The binder covers a largely helical surface of the ribonuclease VapC, where leucines, a methionine and a phenylalanine form a nonpolar patch among charged side chains.

Target sequence: MTRFLLDTNVISDLFRGHAEVMAGFRRHAPQDLGISTLTVMEIEYGMERQPQARKKFGELWEGLQADLTLLPFEAPDARHTAQIRAALAAAGTPIGPFDLQLAGTARARRLTLITHNTAEFARVPDLKWQDWRTD

Starting minibinder, 86 residues: GVRSELWGVLPGLNPNQQIALIISIAAMEAILDKSGRPEPSDEAIAQLEELVRTLRAMAADPETTLEEVEAVLAEYERRLEAIVAR

Structure prediction before any mutation:
């Protein structure tokens, strides 16, 4: 049962062998870990721009996608995204559209977001988050 | 090559064991990159070939535990680290 949503930078950190991020993956069963289709889009875009990245990391990326839970962006996620966008706009502290969708997905599905962009996500009401780099 | 053989072990492992191997391959690639060599040394290749044989035997044994797979992976990571440090 999925418990955590990994942001794109967590995947990129794994590709680079980041020690604390690797430790985070080792602490959790793969069925607890999810990635958004937004992260799939971002990783695939990076590999489209830099074919050498696909040569180096493509098999690792395919293995992760086969074992982690893929979380498509659905109507409940969109409703939470809209609520978060309105709250942050009213507070004068908007965040980027992909970050909004990621926060909306995590909140709608009651997942803990794993990210090191903690200052941005700390502003989101009722969002659980952790930073594997500082744990 | 030996890298292709490592990836070929994945289908024989259960999902927890697969993630352990995937993370270890990322760790081993980072170790090998520290050497500055465009290809692994002959000694590093021999260790990876031994790892492949060991993992294949473990994948064929239904009693193999995640802890046993993790211990084997950690051992070969240590061996590669030592080879690269020389």
């Amino acid at each position: 049962m999925t418990r955590f949503l990994l942001d794109t930078n967590v995947i990129s950190d794994l590709f680079r062998g980041h020690a604390e991020v690797m430790a985070g993956f080792r602490r959790h069963a793969p069925q607890d870990l999810g990635i958004s289709t937004l992260t799939v889009m971002e990783i695939e875009y990076g590999m489209e721009r830099q074919p050498q990245a696909r040569k180096k990391f493509g098999e690792l990326w395919e293995g992760l996608q086969a074992d982690l839970t893929l979380l498509p962006f659905e109507a409940p996620d969109a409703r939470h995204t809209a609520q978060i966008r309105a709250a942050l706009a009213a507070a004068g502290t908007p965040i980027g559209p992909f970050d909004l969708q990621l926060a909306g997905t995590a909140r709608a599905r009651r997942l803990t977001l794993i990210t090191h962009n903690t200052a941005e996500f700390a502003r989101v009401p009722d969002l659980k988050w952790q930073d594997w780099r500082t744990d | 090559g030996v890298r292709s053989e490592l990836w070929g072990v994945l289908p024989g492992l259960n999902p927890n064991q697969q993630i352990a191997l995937i993370i270890s391959i990322a760790a081993m690639e980072a170790i090998l990159d520290k050497s500055g060599r465009p290809e692994p040394s002959d000694e590093a290749i021999a260790q990876l070939e031994e790892l492949v044989r060991t993992l294949r035997a473990m994948a064929a044994d239904p009693e193999t535990t995640l802890e046993e797979v993790e211990a084997v992976l950690a051992e070969y990571e240590r061996r590669l680290e030592a080879i690269v440090a020389r």

The binder's second helix supplies most of the contacts, with help from Trp7 in its first helix. Salt bridges join binder Asp33 to target Lys56 and binder Glu77 to target Arg26. All structures and changes in binding described here are computed, not measured. Each candidate carries one substitution in the binder and is compared with the working design, the best sequence up to that point.

## Candidate 1: Ile22

The first substitution is isoleucine 22 to leucine, at a second-helix site resting on target Leu60, Gly63 and Leu64. Predicted binding is essentially unchanged, and isoleucine stays. Leucine reaches the same residues, so the two isomers appear interchangeable in this setting.

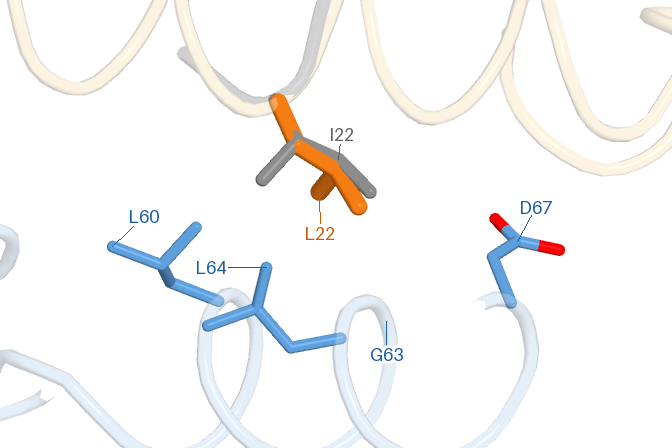
Isoleucine 22 (gray) to leucine (orange), with target Leu60, Gly63, Leu64 and Asp67 (blue). Here and below, any dashes link polar atoms that lie close in one sampled model; the text counts only contacts that most of the models share.

## Candidate 2: Ile19

Isoleucine 19 to serine alters a second-helix residue lying against target Pro30 and Asp67. The substitution is expected to hurt. No reliable bound arrangement emerges, but small, polar serine probably leaves nonpolar surface uncovered.

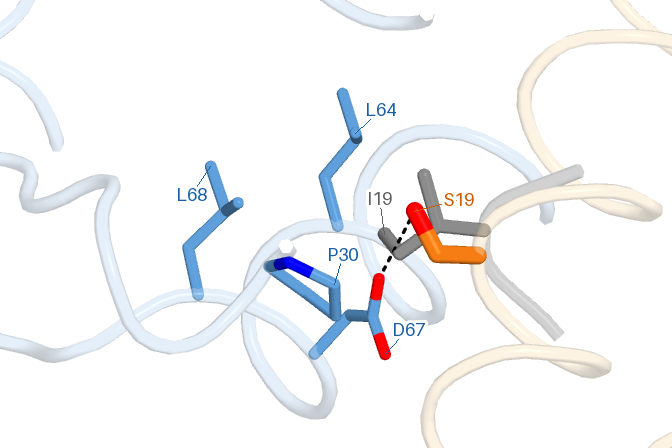
Isoleucine 19 to serine, beside target Pro30, Leu64, Asp67 and Leu68.

## Candidate 3: Ala27

Farther along that helix, alanine 27 to arginine replaces a methyl group touching target Met22. This candidate is predicted to bind more weakly. Its placement is uncertain, though repulsion from nearby target Arg26 is a possible cause.

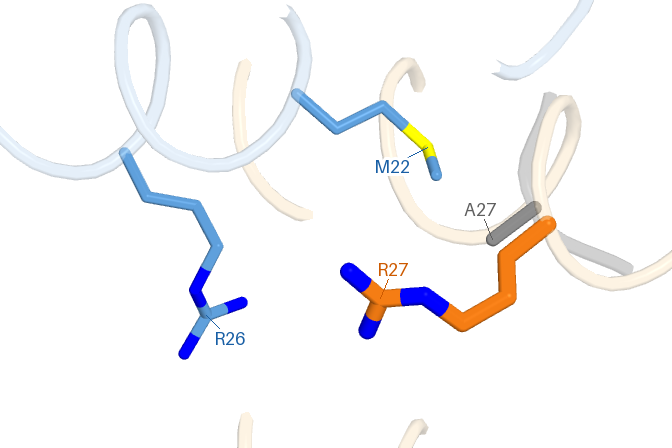
Alanine 27 to arginine, with target Met22 and Arg26.

## Candidate 4: Trp7

Tryptophan 7 to tyrosine changes a ring that lies on target Glu59 and Leu60 and hydrogen-bonds to Glu59. The change is expected to help, and Tyr7 enters the working design. Tyrosine keeps both packing partners without that hydrogen bond, while binder Ile23 loses touch with target Leu14. These contacts do not explain the gain.

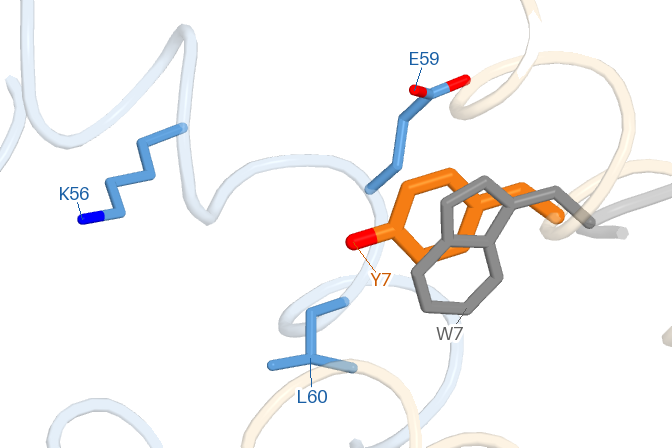
Tryptophan 7 to tyrosine, near target Lys56, Glu59 and Leu60.

## Candidate 5: Gln18

In the second helix, glutamine 18 to tyrosine puts a ring where a flexible amide meets target Asp67. Much weaker binding is predicted. The complex cannot be modelled with confidence; the rigid ring may be harder to accommodate beside the aspartate.

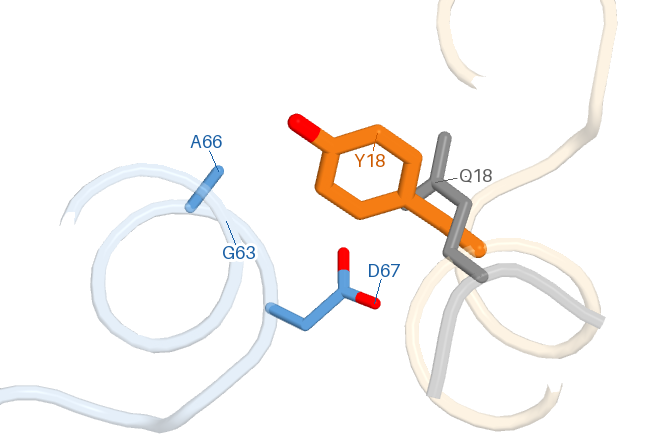
Glutamine 18 to tyrosine, with target Gly63, Ala66 and Asp67.

## Candidate 6: Pro15

Proline 15 to arginine lengthens a residue early in the second helix that only grazes target Pro30 and Asp67. The candidate is predicted to bind more tightly and becomes the working design. Arginine lies along target Gln31 and Asp67 and hydrogen-bonds to the Asp67 backbone. Its reach and positive charge probably both suit this acidic spot.

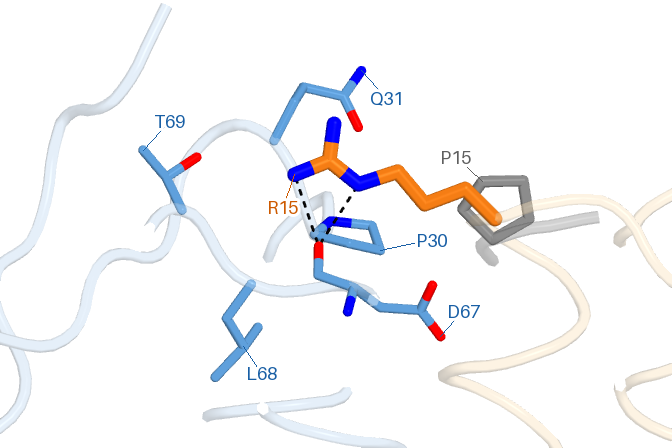
Proline 15 to arginine, among target Pro30, Gln31, Asp67, Leu68 and Thr69.

## Candidate 7: Tyr7

Tyrosine 7 to histidine exchanges the ring covering target Glu59 and Leu60. This is expected to hurt badly. No dependable model of the contacts results, but a smaller, more polar ring plausibly shields the leucine less well.

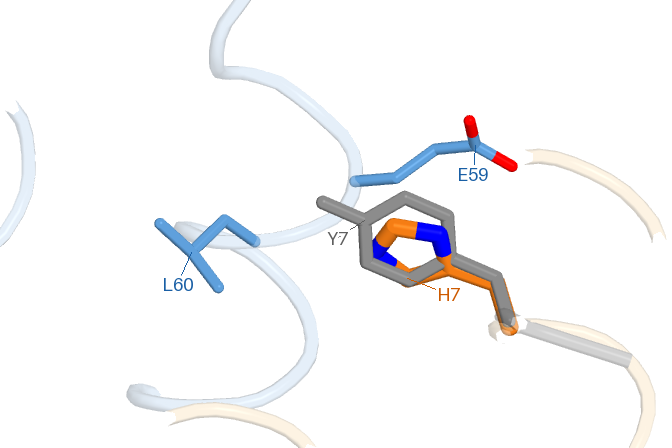
Tyrosine 7 to histidine, with the variant laid onto the earlier design's pose beside target Glu59 and Leu60.

## Candidate 8: Asn16

Asparagine 16 to aspartate gives a negative charge to a second-helix residue resting on target Pro30. Predicted binding falls sharply. Aspartate only brushes target Pro30 and Gln31. Since the shape hardly changes, the likely cost is partly removing a carboxylate from water without a positive partner.

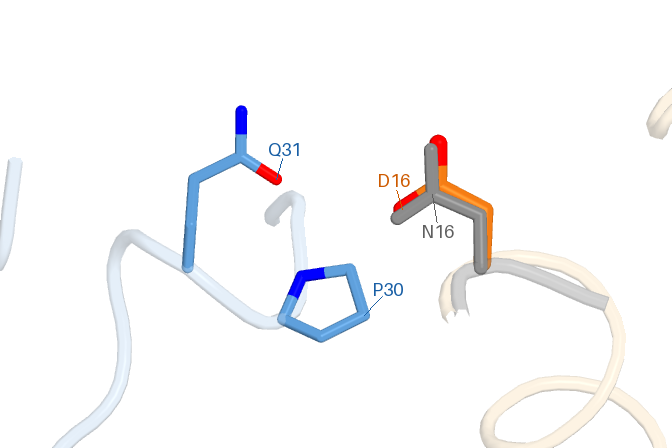
Asparagine 16 to aspartate, next to target Pro30 and Gln31.

## Candidate 9: Ala30

Alanine 30 to isoleucine enlarges a second-helix residue in faint contact with target Arg16 and Gly17. The candidate is predicted to bind far more weakly. Its position on the target is unresolved, and there may simply be no room for a branched side chain.

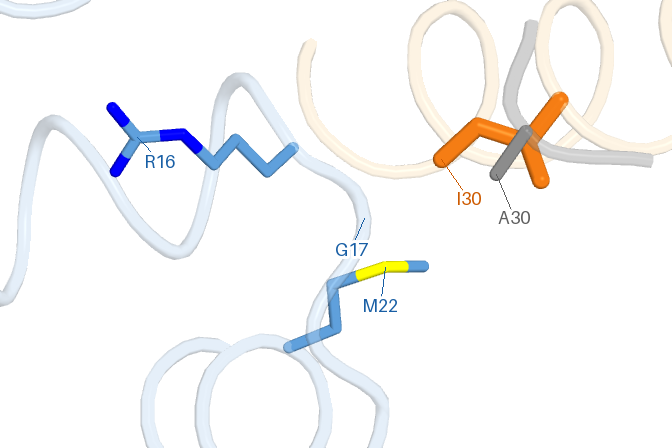
Alanine 30 to isoleucine, near target Arg16, Gly17 and Met22.

## Candidate 10: Ile22

Isoleucine 22 to phenylalanine brings an aromatic ring to the contact with target Leu60, Gly63 and Leu64. A large loss of binding is expected. No trustworthy complex is obtained. Glycine lets helices approach closely, and a bulky ring could wedge these two apart.

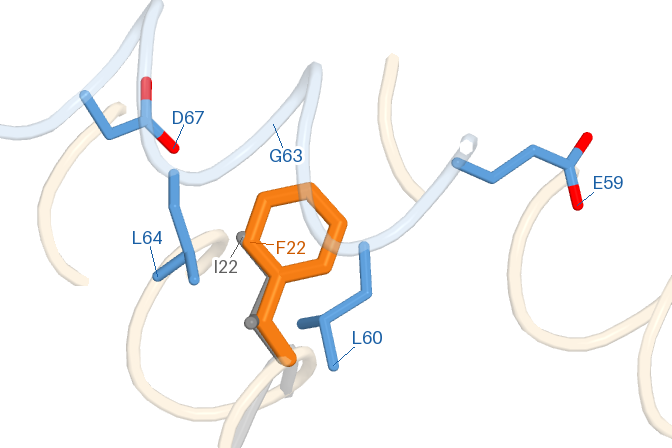
Isoleucine 22 to phenylalanine, facing target Leu60, Gly63 and Leu64.

## Candidate 11: Arg15

Arginine 15 to isoleucine replaces the side chain that touches target Gln31 and Asp67 and bonds to the latter's backbone. The substitution is expected to hurt greatly. The new contacts are uncertain, but isoleucine's short, uncharged side chain cannot donate a hydrogen bond, which probably matters here.

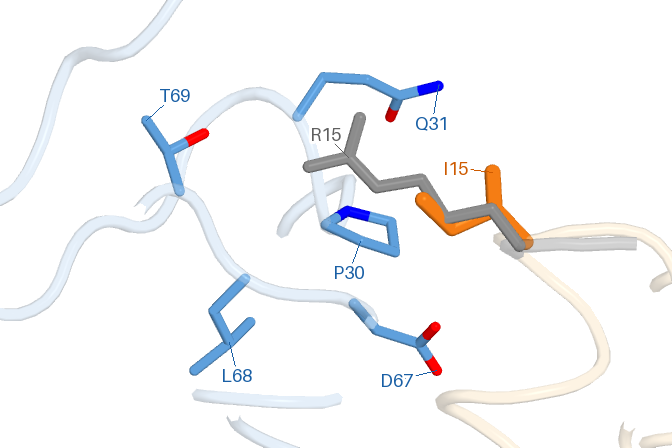
Arginine 15 to isoleucine, with target Pro30, Gln31 and Asp67.

## Candidate 12: Ile19

Isoleucine 19 to tyrosine sets a longer, aromatic residue at the contact with target Pro30 and Asp67. Much tighter binding is predicted, and Tyr19 is carried forward.

The ring nestles among target Phe25, Pro30, Leu33 and Leu68. The tyrosine hydrogen-bonds to the Phe25 backbone, and its own backbone bonds to Asp67. Elsewhere, binder Arg15, Ile23 and Ile25 gain contact with target Pro30, Leu14 and Leu60, respectively, while binder Gln18 parts from Asp67. Tyrosine seems to fill a nonpolar recess beyond isoleucine's reach while finding a partner for its hydroxyl.

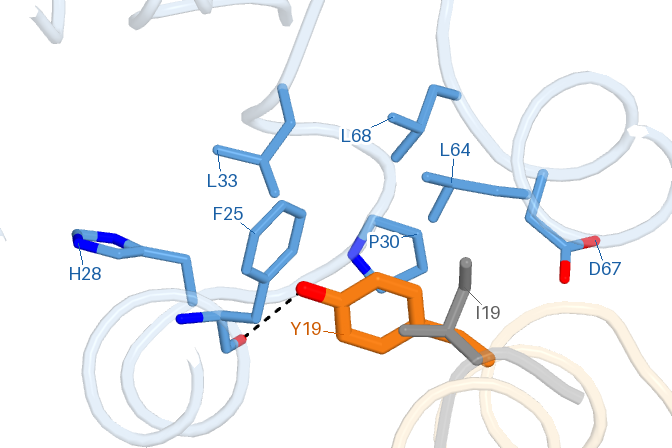
Isoleucine 19 to tyrosine, among target Phe25, Pro30, Leu33, Asp67 and Leu68.

## Candidate 13: Tyr7

Tyrosine 7 to phenylalanine removes the hydroxyl from a residue that covers target Glu59 and Leu60 and now also hydrogen-bonds to the Leu60 backbone. Little difference in binding is expected, so tyrosine remains. Phenylalanine keeps the packing, and binder Arg3 gains a salt bridge to target Glu59 and a hydrogen bond to the target Lys56 backbone. The ring may matter more than the hydroxyl, or the new bonds may compensate.

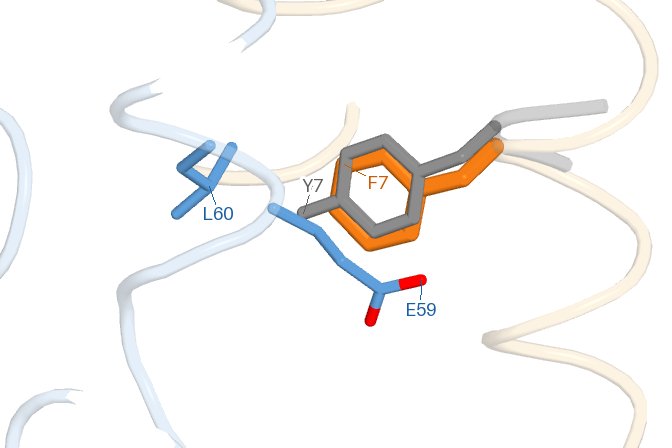
Tyrosine 7 to phenylalanine, against target Glu59 and Leu60.

## Candidate 14: Ile22

Isoleucine 22 to leucine recurs, now in a binder carrying Tyr7, Arg15 and Tyr19, with isoleucine still on target Leu60, Gly63 and Leu64. This time it is expected to help, and Leu22 joins the working design.

Leucine touches Leu60 and Gly63 only. Binder Ile25 and Ala26 leave target Leu60, and binder Tyr19 loses its backbone bond to target Asp67, so the contacts do not account for the gain. The intervening substitutions may have seated the helix differently, changing which isomer fits.

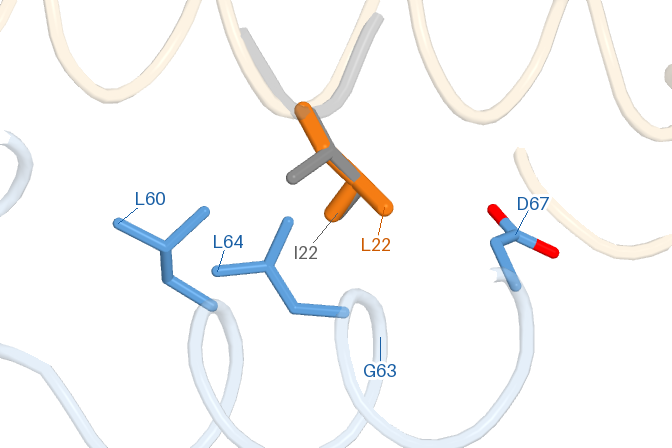
Isoleucine 22 to leucine, beside target Leu60, Gly63, Leu64 and Asp67.

## Candidate 15: Gln18

Glutamine 18 to tyrosine also recurs, with glutamine once more touching target Asp67. The candidate is predicted to bind more weakly. Tyrosine lies on target Gly63 and Asp67 and hydrogen-bonds to the Gly63 backbone. Binder Arg15 trades its packing on Asp67 for a salt bridge, binder Leu22 gains target Leu64, and binder Asn16 loses target Pro30. Accommodating the ring may cost more than the new bonds return.

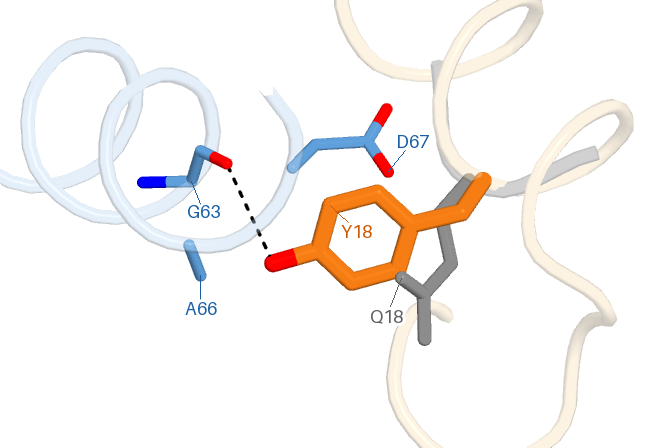
Glutamine 18 to tyrosine, near target Gly63, Ala66 and Asp67.

## Candidate 16: Ala27

Alanine 27 to phenylalanine adds bulk at the contact with target Met22. Predicted binding holds about level, and alanine is retained. The ring finds only the same methionine, suggesting that much of it stays exposed.

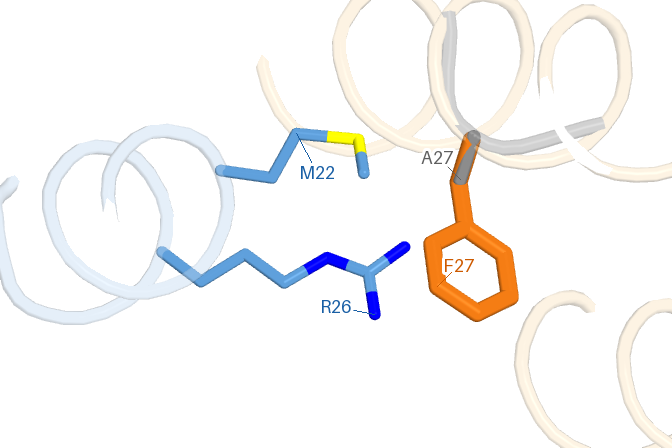
Alanine 27 to phenylalanine, with target Met22 and Arg26.

## Candidate 17: Arg15

Arginine 15 to aspartate reverses the charge of a residue that meets target Pro30, Gln31 and Asp67 and bonds to the Asp67 backbone. The reversal is expected to hurt. Aspartate sits close to Asp67, and the like charges probably repel. Binder Asn16 also loses target Pro30, and binder Tyr19 loses target Leu33 and Leu68.

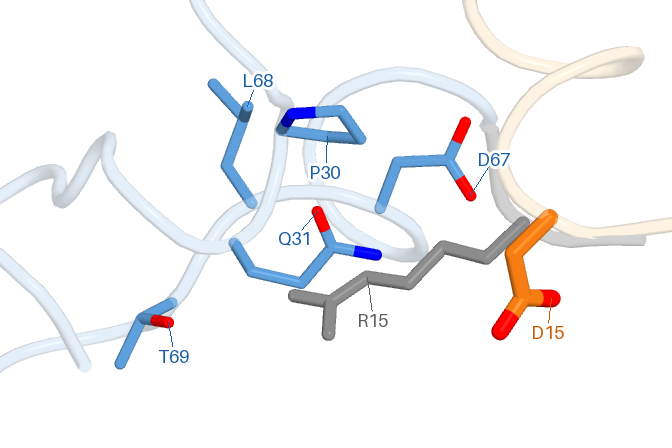
Arginine 15 to aspartate, near target Pro30, Gln31 and Asp67.

## Candidate 18: Ala27

Alanine 27 to methionine swaps the methyl group on target Met22 for a flexible nonpolar chain. No appreciable change in binding is predicted, and alanine again stays. Met22 remains the only partner, so the extra length apparently buries little.

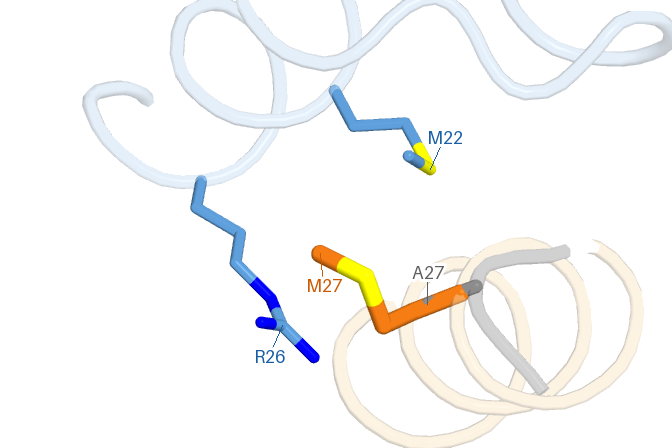
Alanine 27 to methionine, beside target Met22 and Arg26.

## Candidate 19: Ala26

Alanine 26 to glycine removes a second-helix methyl group that now rests on target Leu14. The candidate is predicted to bind much more weakly. Glycine makes only glancing contact with target Phe57. Lost packing and a more flexible helix could both contribute.

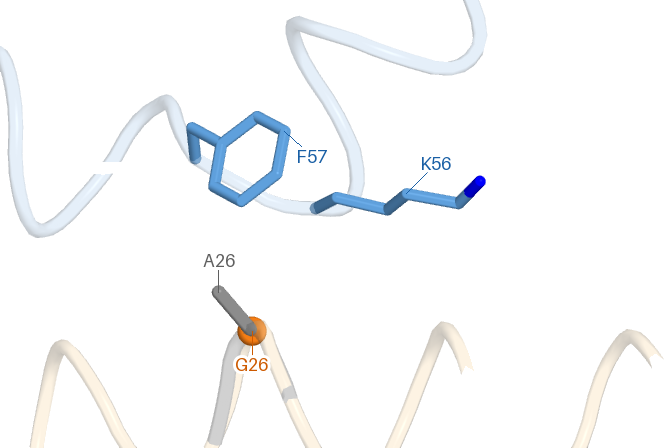
Alanine 26 to glycine, with the old binder laid onto the new pose near target Lys56 and Phe57.

## What the target wants

The best design overall is candidate 14, which combines Tyr7, Arg15, Tyr19 and Leu22. It is predicted to bind far more tightly than the start, with a confidently modelled interface.

Final sequence: GVRSELYGVLPGLNRNQQYALLISIAAMEAILDKSGRPEPSDEAIAQLEELVRTLRAMAADPETTLEEVEAVLAEYERRLEAIVAR

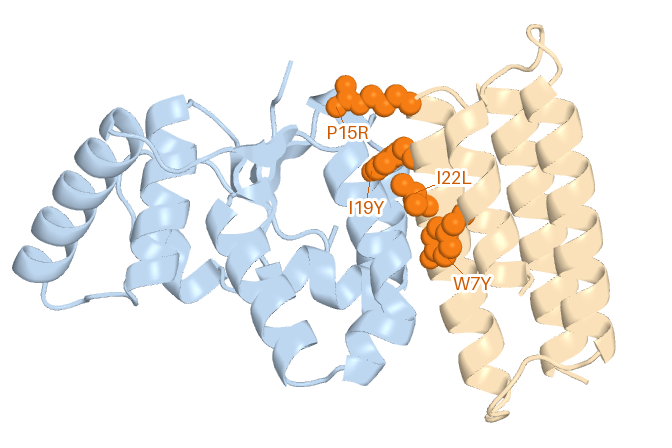
The final complex, with the target pale blue, the binder pale orange and the side chains that differ from the start as orange spheres.

The predictions favor a binder helix fitted closely to the nonpolar patch. The largest gain comes from tyrosine at binder position 19, which pairs aromatic packing with a hydrogen bond to the target backbone. Position 15 does best with arginine, a long, positive hydrogen-bond donor, near target Asp67. Position 7 prefers tyrosine or phenylalanine over target Leu60. Position 22 suits a medium aliphatic side chain, with leucine ahead only in the later setting.

Among the binder's unchanged residues, the predictions favor neutral amides at 16 and 18 and alanine at 26 and 30, while 27 accepts larger nonpolar groups without benefit. Ile23 and the salt bridges from Asp33 and Glu77 persist, although no substitution tests them.

The predictions disfavor acids at binder positions 15 and 16, isoleucine at 15, arginine at 27, and added bulk at 18, 22 and 30. They also argue against giving up nonpolar surface through histidine at 7, serine at 19 or glycine at 26.